The target is human mitochondrial mRNA pseudouridine synthase RPUSD3. The site spans helices, strands and loops, mixing lysines and arginines with hydrophobic side chains and exposed backbone. The binder is a 123-residue nanobody.

Target sequence: LGVRPVPEDAGFGTEARHQRQPRGSCQRSGPLGDQPFAGLLPKNLSREELVDALRAAVVDRKGPLVTLNKPQGLPVTGKPGELTLFSVLPELSQSLGLREQELQVVRASGKESSGLVLLSSCPQTASRLQKYFTHARRAQRPTATYCAVTDGIPAASEGKIQAALKLEHIDGVNLTVPVKAPSRKDILEGVKKTLSHFRVVATGSGCALVQLQPLTVFSSQLQVHMVLQLCPVLGDHMYSARVGTVLGQRFLLPAENNKPQRQVLDEALLRRLHLTPSQAAQLPLHLHLHRLLLPGTRARDTPVELLAPLPPYFSRTLQCLGLRLQ

Starting nanobody: EVQLVESGGGLVKPGGSLRLSCAASGFTFSRKAAAWFRQAPGKEREFVSAISWTGFTYYARSVKGRFTISRDNAKNSLYLQMNSLRAEDTAVYYCAAEPYLDRFYDAHDYDYWGQGTLVTVSS

This is the structural model for those sequences.
């Protein structure tokens, strides 16, 4: 098995849940407080607090490489003036003792996901690794493995998901939209063919723990890929409304007619998770970049494995649903 | 056929200014993000600046405050105003475009590239 030991609790593992509940297989979340789910960034973070949180999120440093376990909800890029990972790289570099060296993003999970981010203080190293990842994807050799919890169980235990996707401006929000049979004009306008592999690791309570390996780069592709499987990622408040249910059967709704809405979970699932509907509307996205393979130091060497621990809220969900990573 | 053509490079003294232009054709430029990258001799291509299709701008730390990216969608053109030039700014500057600007810092995410224009900063 290609899994390396995960470094001890380098990320957000300082928050503890001490409430004991006599019910069920998991602890009940408190209904009040600033963070109803453990391990999330506090709201209204200052710039300095963000830098401190990111410094605490470092899981590995090797040569010019700095690896973070990015908290869910932190955008990597965004509008000028917005607090993003990119915007605070100078302060992070200084906090890590890298002074005049500019940290560059080599690879990152997206805004709504959590997990591995790879940074480099050396531009040449960053460029080489970016090229390596692009080459690997084009050769259909996955280097990144996400873990996700899905609402619904995919019909197949493993497979590939292929979709042509575009980014469209709908109701003031940029959304990823599937395109059937894209024309040449569609391709020129930015429709891209996307591909991911998936494997169901465990199932329980109508949910699945799924490993996802993207082989393309596109905004929100894994969330939309799971919607296309009628199994939205838990905490997907952007795309889950595209899955409707009629007479117990799930089906796809047109993306243009189904703007983002808070995910609605059935009553049985809410009870298994020990969540009120209000708390479920605040579920973080259960999509985590867990594993990243880097090239070895020599061309023939075995790839080096980086691991990011699951966030506390993710682990809680697994416990409530009786799911385990293998 | 998609084309990006840079112009405006040249020799300039330290502290001087240059304005680079990039003319785009063969696609709907107003719906694309665009960026400038540069490559010094013997070095890898590096990010300089990017502009989203909605007009938001991004800069590498080494050029922030000195360089200004802009676009003119009516003319399908991208510009880079470079002020307070330094010797380390010497490089071939490349114009690039791609449909969406999520990973503006990664050159491998850009589908379309120009041929480059040389900027030399020396006494």
């Amino acid at each position: 098995l290609g899994v390396r030991p995960v470094p001890e609790d380098a990320g957000f593992g300082t928050e503890a849940r001490h409430q004991r509940q006599p019910r069920g297989s998991c602890q009940r979340s408190g209904p009040l407080g600033d963070q109803p789910f453990a391990g999330l960034l506090p709201k209204n973070l200052s710039r300095e607090e963000l830098v401190d949180a990111l410094r605490a999120a470092v899981v590995d440093r090797k040569g010019p490489l700095v690896t973070l376990n990015k908290p869910q909800g932190l955008p990597v890029t965004g509008k000028p003036g917005e607090l993003t990972l990119f915007s605070v790289l100078p302060e992070l570099s200084q906090s890590l003792g890298l002074r005049e060296q500019e940290l560059q993003v080599v690879r990152a999970s997206g805004k709504e996901s959590s997990g591995l981010v790879l940074l480099s203080s050396c531009p040449q190293t960053a460029s080489r690794l970016q090229k390596y990842f692009t080459h690997a994807r084009r050769a259909q050799r996955p280097t990144a493995t996400y873990c996700a919890v899905t609402d619904g169980i995919p019909a197949a235990s493993e497979g590939k998901i292929q979709a042509a996707l575009k980014l469209e401006h709908i109701d003031g929000v940029n959304l990823t939209v599937p395109v059937k049979a894209p024309s040449r004009k569609d391709i020129l306008e930015g429709v891209k063919k996307t591909l991911s592999h998936f494997r169901v690791v465990a199932t329980g309570s109508g949910c699945a723990l799924v490993q996802l390996q993207p082989l393309t780069v596109f905004s929100s592709q894994l969330q939309v890929h799971m919607v296309l499987q009628l199994c939205p990622v838990l905490g997907d408040h952007m795309y889950s409304a595209r899955v409707g249910t009629v007479l117990g059967q799930r089906f796809l709704l047109p993306a243009e007619n189904n703007k983002p809405q808070r995910q609605v979970l059935d009553e049985a699932l809410l009870r298994r998770l020990h969540l009120t509907p209000s708390q479920a509307a605040q579920l973080p996205l259960h999509l985590h970049l867990h594993r990243l393979l880097l090239p070895g130091t020599r061309a023939r060497d075995t790839p080096v494995e980086l691991l990011a621990p699951l966030p506390p809220y993710f682990s809680r969900t697994l416990q409530c649903l009786g799911l385990r990573l293998q | 056929e998609v084309q990006l053509v840079e112009s405006g490079g040249g020799l300039v003294k330290p502290g001087g200014s240059l304005r680079l232009s990039c003319a785009a054709s063969g696609f709907t430029f107003s719906r694309k993000a665009a960026a400038w990258f540069r490559q010094a001799p013997g070095k890898e291509r590096e990010f300089v600046s990017a502009i989203s299709w909605t007009g938001f701008t991004y800069y590498a730390r080494s050029v922030k405050g000195r360089f200004t990216i802009s676009r003119d969608n009516a003319k399908n053109s991208l510009y880079l105003q470079m002020n307070s030039l330094r010797a380390e700014d010497t490089a071939v500057y490349y114009c690039a475009a791609e449909p969406y600007l999520d990973r503006f810092y990664d050159a491998h995410d850009y589908d379309y590239w120009g041929q480059g224009t040389l900027v030399t900063v020396s006494s």

Residues are numbered sequentially along each chain, without an antibody numbering scheme. All structures and binding effects here come from computation, not experiment. Each design is built on the best so far, the incumbent, and compared with it.

## Y105W

Is complex formation favoured or disfavoured by Y105W in CDR3? Probably disfavoured, the prediction says. The tyrosine rests against target T77 and V105. Tryptophan keeps both, reaches target V76 and hydrogen-bonds to the V105 backbone. Contacts elsewhere come and go, so the likely loss has no clear explanation. The starting design remains the incumbent.

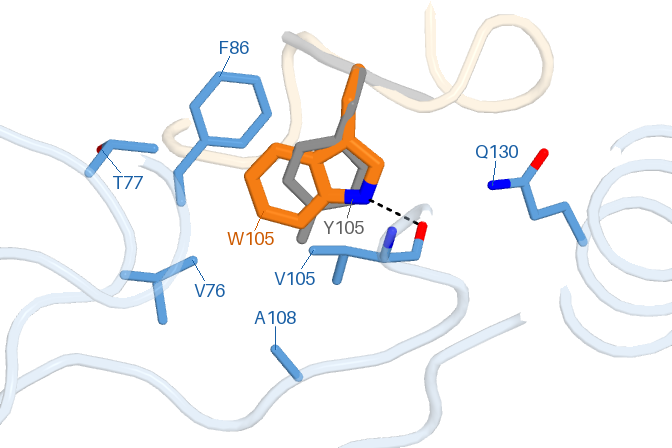
Y105W near target V76, T77 and V105, with the old side chain grey, the new one orange and target residues blue. Throughout, dashed lines are the polar contacts of just the one model drawn; the text counts only contacts that most of the models share.

## D109E

Suppose D109E is introduced into CDR3. What happens to binding? It is predicted to improve. The aspartate has no lasting partner, whereas glutamate hydrogen-bonds to target T134 and forms a salt bridge with R137. Binder D111 also pairs with target R138. The extra methylene plausibly brings the same charge within reach of this basic helix. The swap is carried forward.

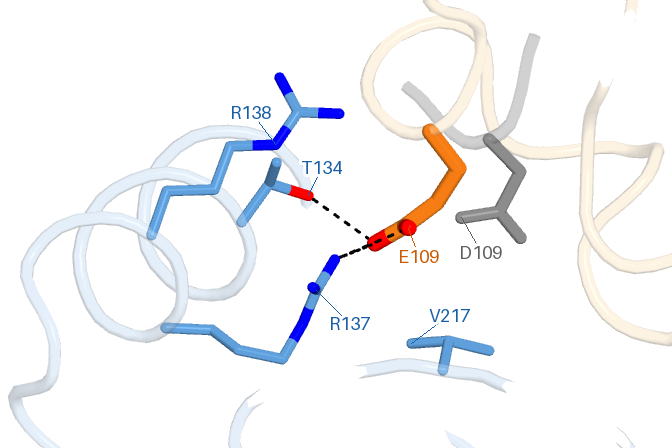
D109E beside target T134, R137 and R138.

## F56A and D102H

Does the variant with F56A in CDR2 and D102H in CDR3 show enhanced affinity over the incumbent? No, its predicted affinity is greatly diminished. Binder F56 lies against target K79 and P80, while binder D102 only grazes target T77. The new design cannot be placed reliably, so its contacts are unknown and neither swap can be singled out. Both are dropped.

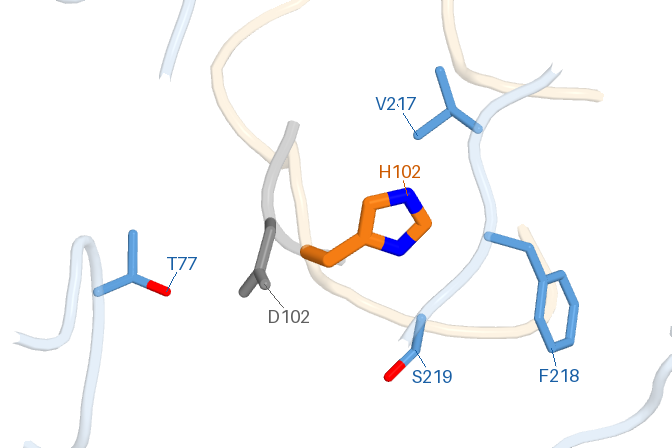
D102H with target T77, V217, F218 and S219.

## T54Q and R103T

Should we expect T54Q in CDR2 and R103T in CDR3 to leave binding intact, or change it? Change it, for the worse, in the model. Binder position 54 trades contact with target H169 for a hydrogen bond to N174. Threonine at 103 removes a positive charge near target R107 and R137, but gives up most of arginine's contact with target V217. Lost packing may outweigh the electrostatic relief, though the swaps are not separated. The incumbent stays.

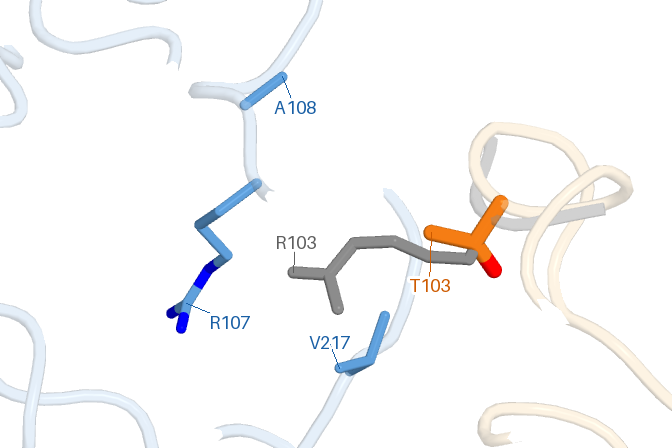
R103T near target R107, A108 and V217.

## G26L and R103M

Do G26L in CDR1 and R103M favour or disfavour complex formation? Neither; computed binding is about the same. Binder G26 brushes target L188, and leucine finds no steady partner. Methionine at 103 sheds the charge while staying against target V217, which suggests that removing the repulsion is not enough, at least in this pairing. Neither swap is kept.

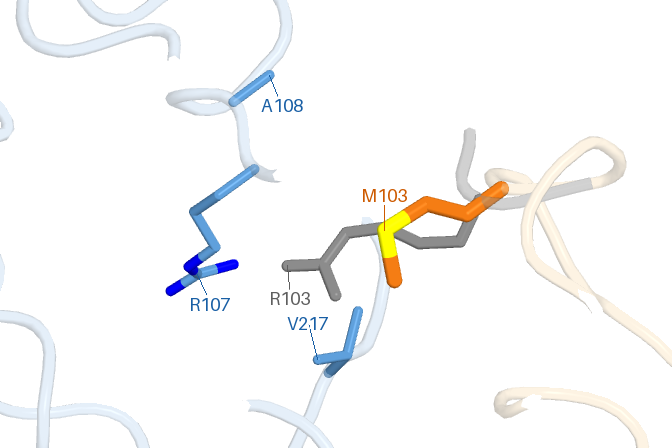
R103M near target R107, A108 and V217.

## F56D and R103E

Suppose the binder receives F56D and R103E. How does its binding respond? It is expected to strengthen. Where phenylalanine simply leans on target K79 and P80, aspartate forms a salt bridge with the lysine and still meets the proline. Glutamate at 103 hardly reaches target V217, but reverses a charge that sits near target R107 and R137. Both acids plausibly suit this basic surface, and they pass into the incumbent as a pair, their separate shares unknown.

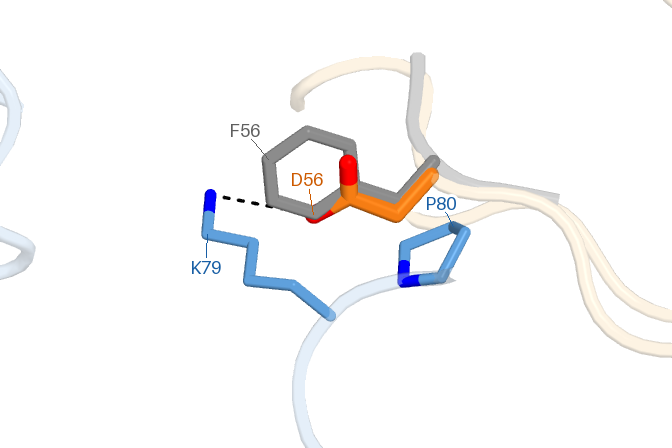
F56D beside target K79 and P80.

## W53E and D56F

Does combining W53E and D56F in CDR2 enhance affinity? No, modelled affinity falls sharply. In the incumbent, W53 covers target L167 and N174, and binder D56 pairs with target K79. The swaps remove both a broad aromatic surface and that pairing charge. Either loss could matter, but no dependable arrangement of the complex emerges to tell us more. The incumbent stands.

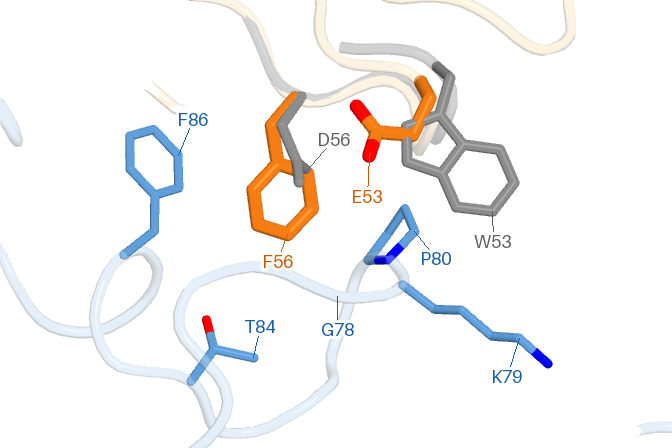
D56F and W53E, with the old binder laid onto the new pose, near target K79, P80 and F86.

## D56F and D106S

Should we expect binding to stay intact or change when D56F accompanies D106S in CDR3? The prediction is a large change for the worse. Phenylalanine again lies on target K79 and P80, without the salt bridge. Binder position 106 leaves target Q130 for V106, hydrogen-bonding to its backbone. The nanobody shifts, and its E98 loses a salt bridge with target K192, so the cost may be spread across the interface. Both swaps are discarded.

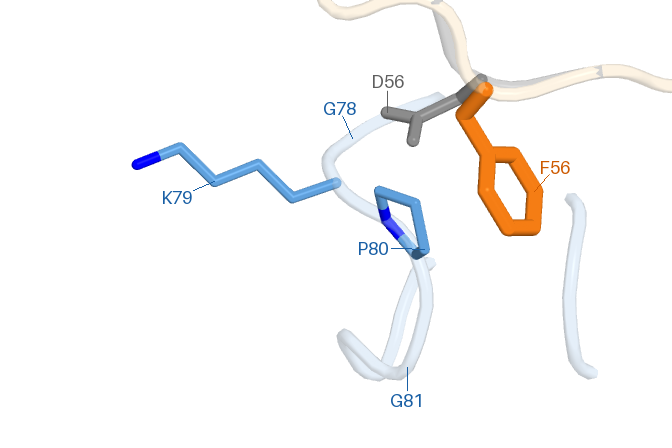
D56F near target G78, K79 and P80, with the old binder laid onto the new pose.

## Y100S

Is the complex favoured or disfavoured by Y100S in CDR3? Disfavoured, as computed. The tyrosine nestles against target L167, G190 and F218, whereas serine only skims L167 and S219. The salt bridges of binder D56 and D111 also disappear. Serine seems to surrender the ring's packing for too little in return, and the incumbent is unchanged.

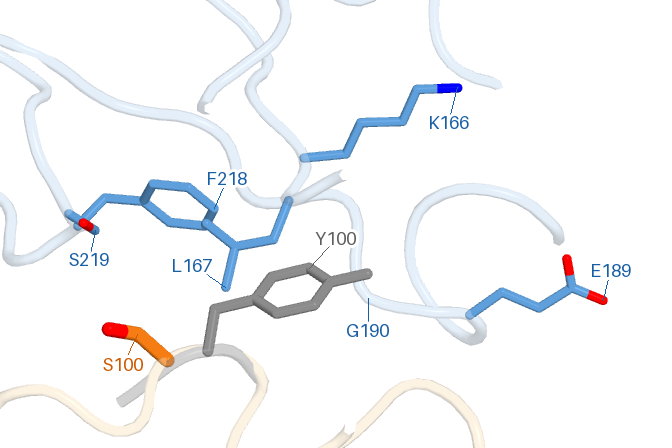
Y100S among target L167, G190, F218 and S219.

## Y100G

Suppose Y100G is introduced instead. What happens to binding? It is predicted to improve greatly. The ring's contacts go again, but glycine makes a backbone-to-backbone hydrogen bond with target S219. Binder R31 gains a salt bridge with target E168, although binder F104 and Y105 lose contact with target F86. Given serine's result, merely removing the ring is an unlikely explanation. Glycine may permit a backbone shape or close approach that neither other residue allows. This design becomes the incumbent.

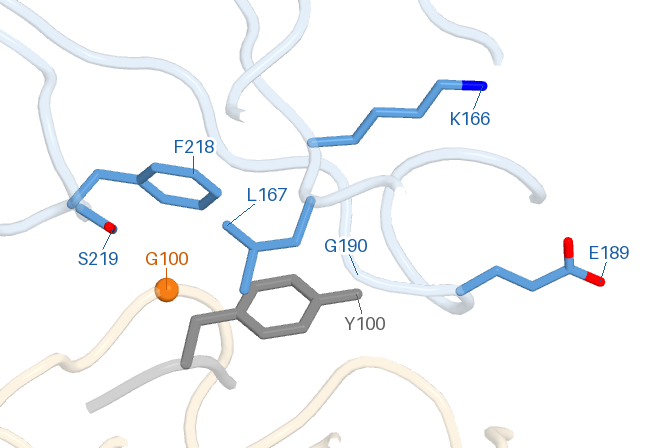
Y100G among target L167, G190, F218 and S219.

## H108Q

Does the H108Q variant show enhanced affinity over the incumbent? No, predicted affinity is comparable. This CDR3 histidine lies along a target helix at Q130 and K131. Glutamine, polar and of similar reach, keeps those contacts and adds target T134. It appears to do much the same job, and histidine stays.

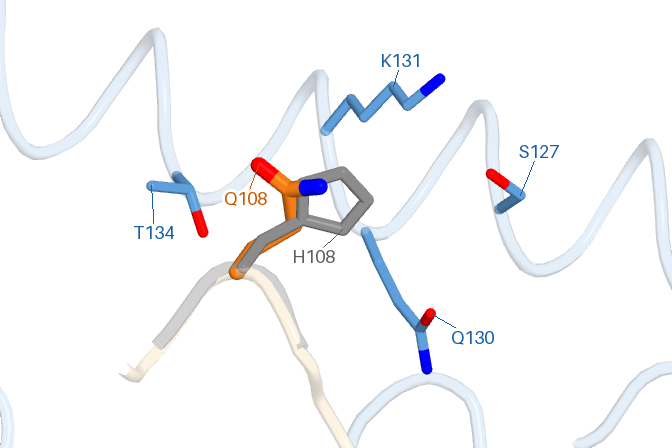
H108Q beside target Q130, K131 and T134.

## K32N

Should we expect K32N in CDR1 to leave binding intact, or change it? Leave it essentially intact, the model says. Lysine hydrogen-bonds to the backbone of target L188, while asparagine makes no persistent contact. Binder T28 gains its own backbone bond to that leucine, which may compensate. The swap is not kept.

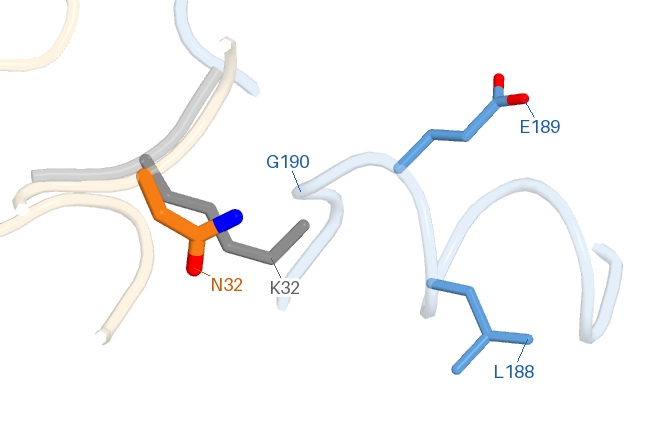
K32N near target L188, E189 and G190.

## K32W

Is complex formation favoured or disfavoured by K32W? Neither; it is predicted to be about the same. Tryptophan preserves the hydrogen bond to the backbone of target L188 and adds contact with G190. However, binder F27 parts from target L188, and binder W53 from target N174. Gains and losses may cancel, and the incumbent holds.

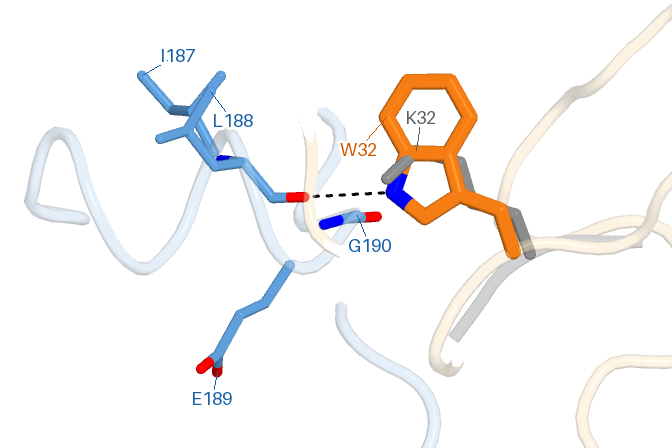
K32W near target I187, L188 and G190.

## K32Y

Suppose the swap is K32Y. What becomes of binding? Expect a slight improvement in the model. Tyrosine hydrogen-bonds to the backbone of target I187 as well as L188, and settles against L188 and G190. A ring tipped with a hydroxyl may fit this helix end a little better than lysine, asparagine or tryptophan. The swap is carried forward.

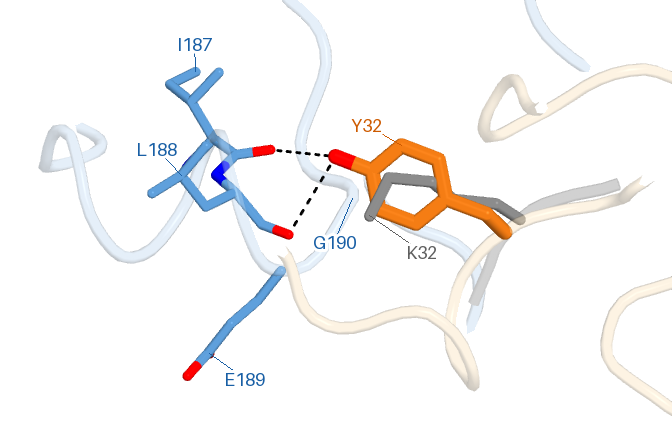
K32Y near target I187, L188 and G190.

## D106L

Does D106L in CDR3 enhance affinity over the incumbent? No, computed affinity is comparable. Aspartate touches target Q130, whereas leucine lies against the hydrophobic V105 and V106 of a target strand. Meanwhile, binder Y32 loses its hydrogen bonds to target I187 and L188, perhaps offsetting the new packing. Aspartate stays.

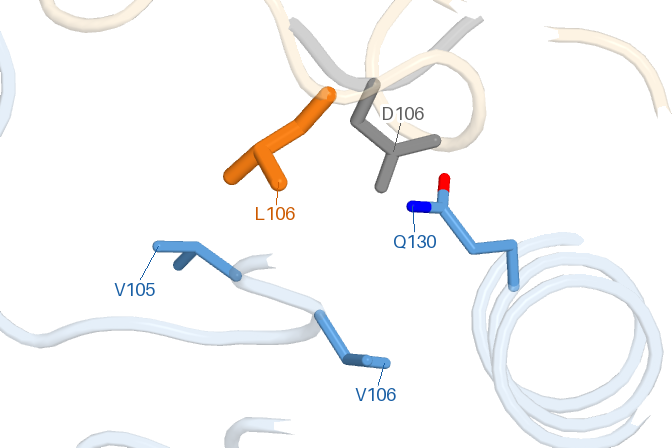
D106L with target V105, V106 and Q130.

## What RPUSD3 wants from a binder

The best design of the series carries K32Y, F56D, Y100G, R103E and D109E. It is predicted to bind far better than the start, with a confidently modelled interface.

Its sequence: EVQLVESGGGLVKPGGSLRLSCAASGFTFSRYAAAWFRQAPGKEREFVSAISWTGDTYYARSVKGRFTISRDNAKNSLYLQMNSLRAEDTAVYYCAAEPGLDEFYDAHEYDYWGQGTLVTVSS

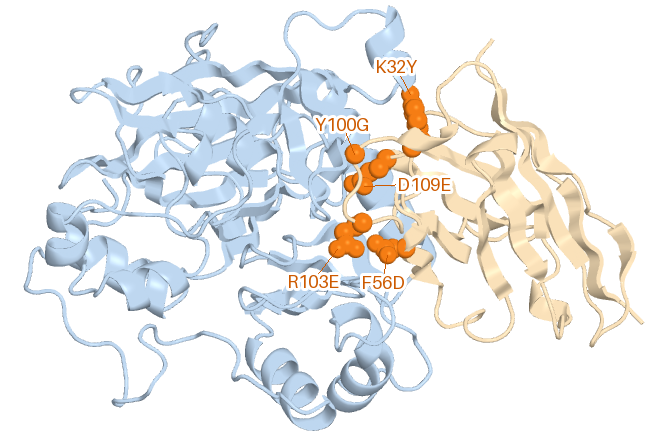
The whole final complex, with the target pale blue, the binder pale orange and side chains that differ from the start as orange spheres.

The predictions favour acidic side chains facing this site's basic residues: binder D56, E98 and D111 pair with target K79, K192 and R138, respectively. Binder E103, favoured together with D56, hydrogen-bonds to target T77. Glutamate is preferred to aspartate at binder position 109, although in the final complex it rests on target V217 without its earlier salt bridge.

They also favour reaching the target's backbone, through glycine at binder position 100 against target S219 and, more modestly, tyrosine at 32 against target I187 and L188. Binder W53 supplies broad aromatic packing over target L167 to H169 and N174, and binder Y105 meets target V105. Binder position 108 tolerates glutamine, and 106 leucine.

The models argue against serine at binder position 100 and probably tryptophan at 105. They also disfavour T54Q with R103T and, most strongly, F56A with D102H, or D56F with either W53E or D106S, though these warnings apply to the pairs as tested.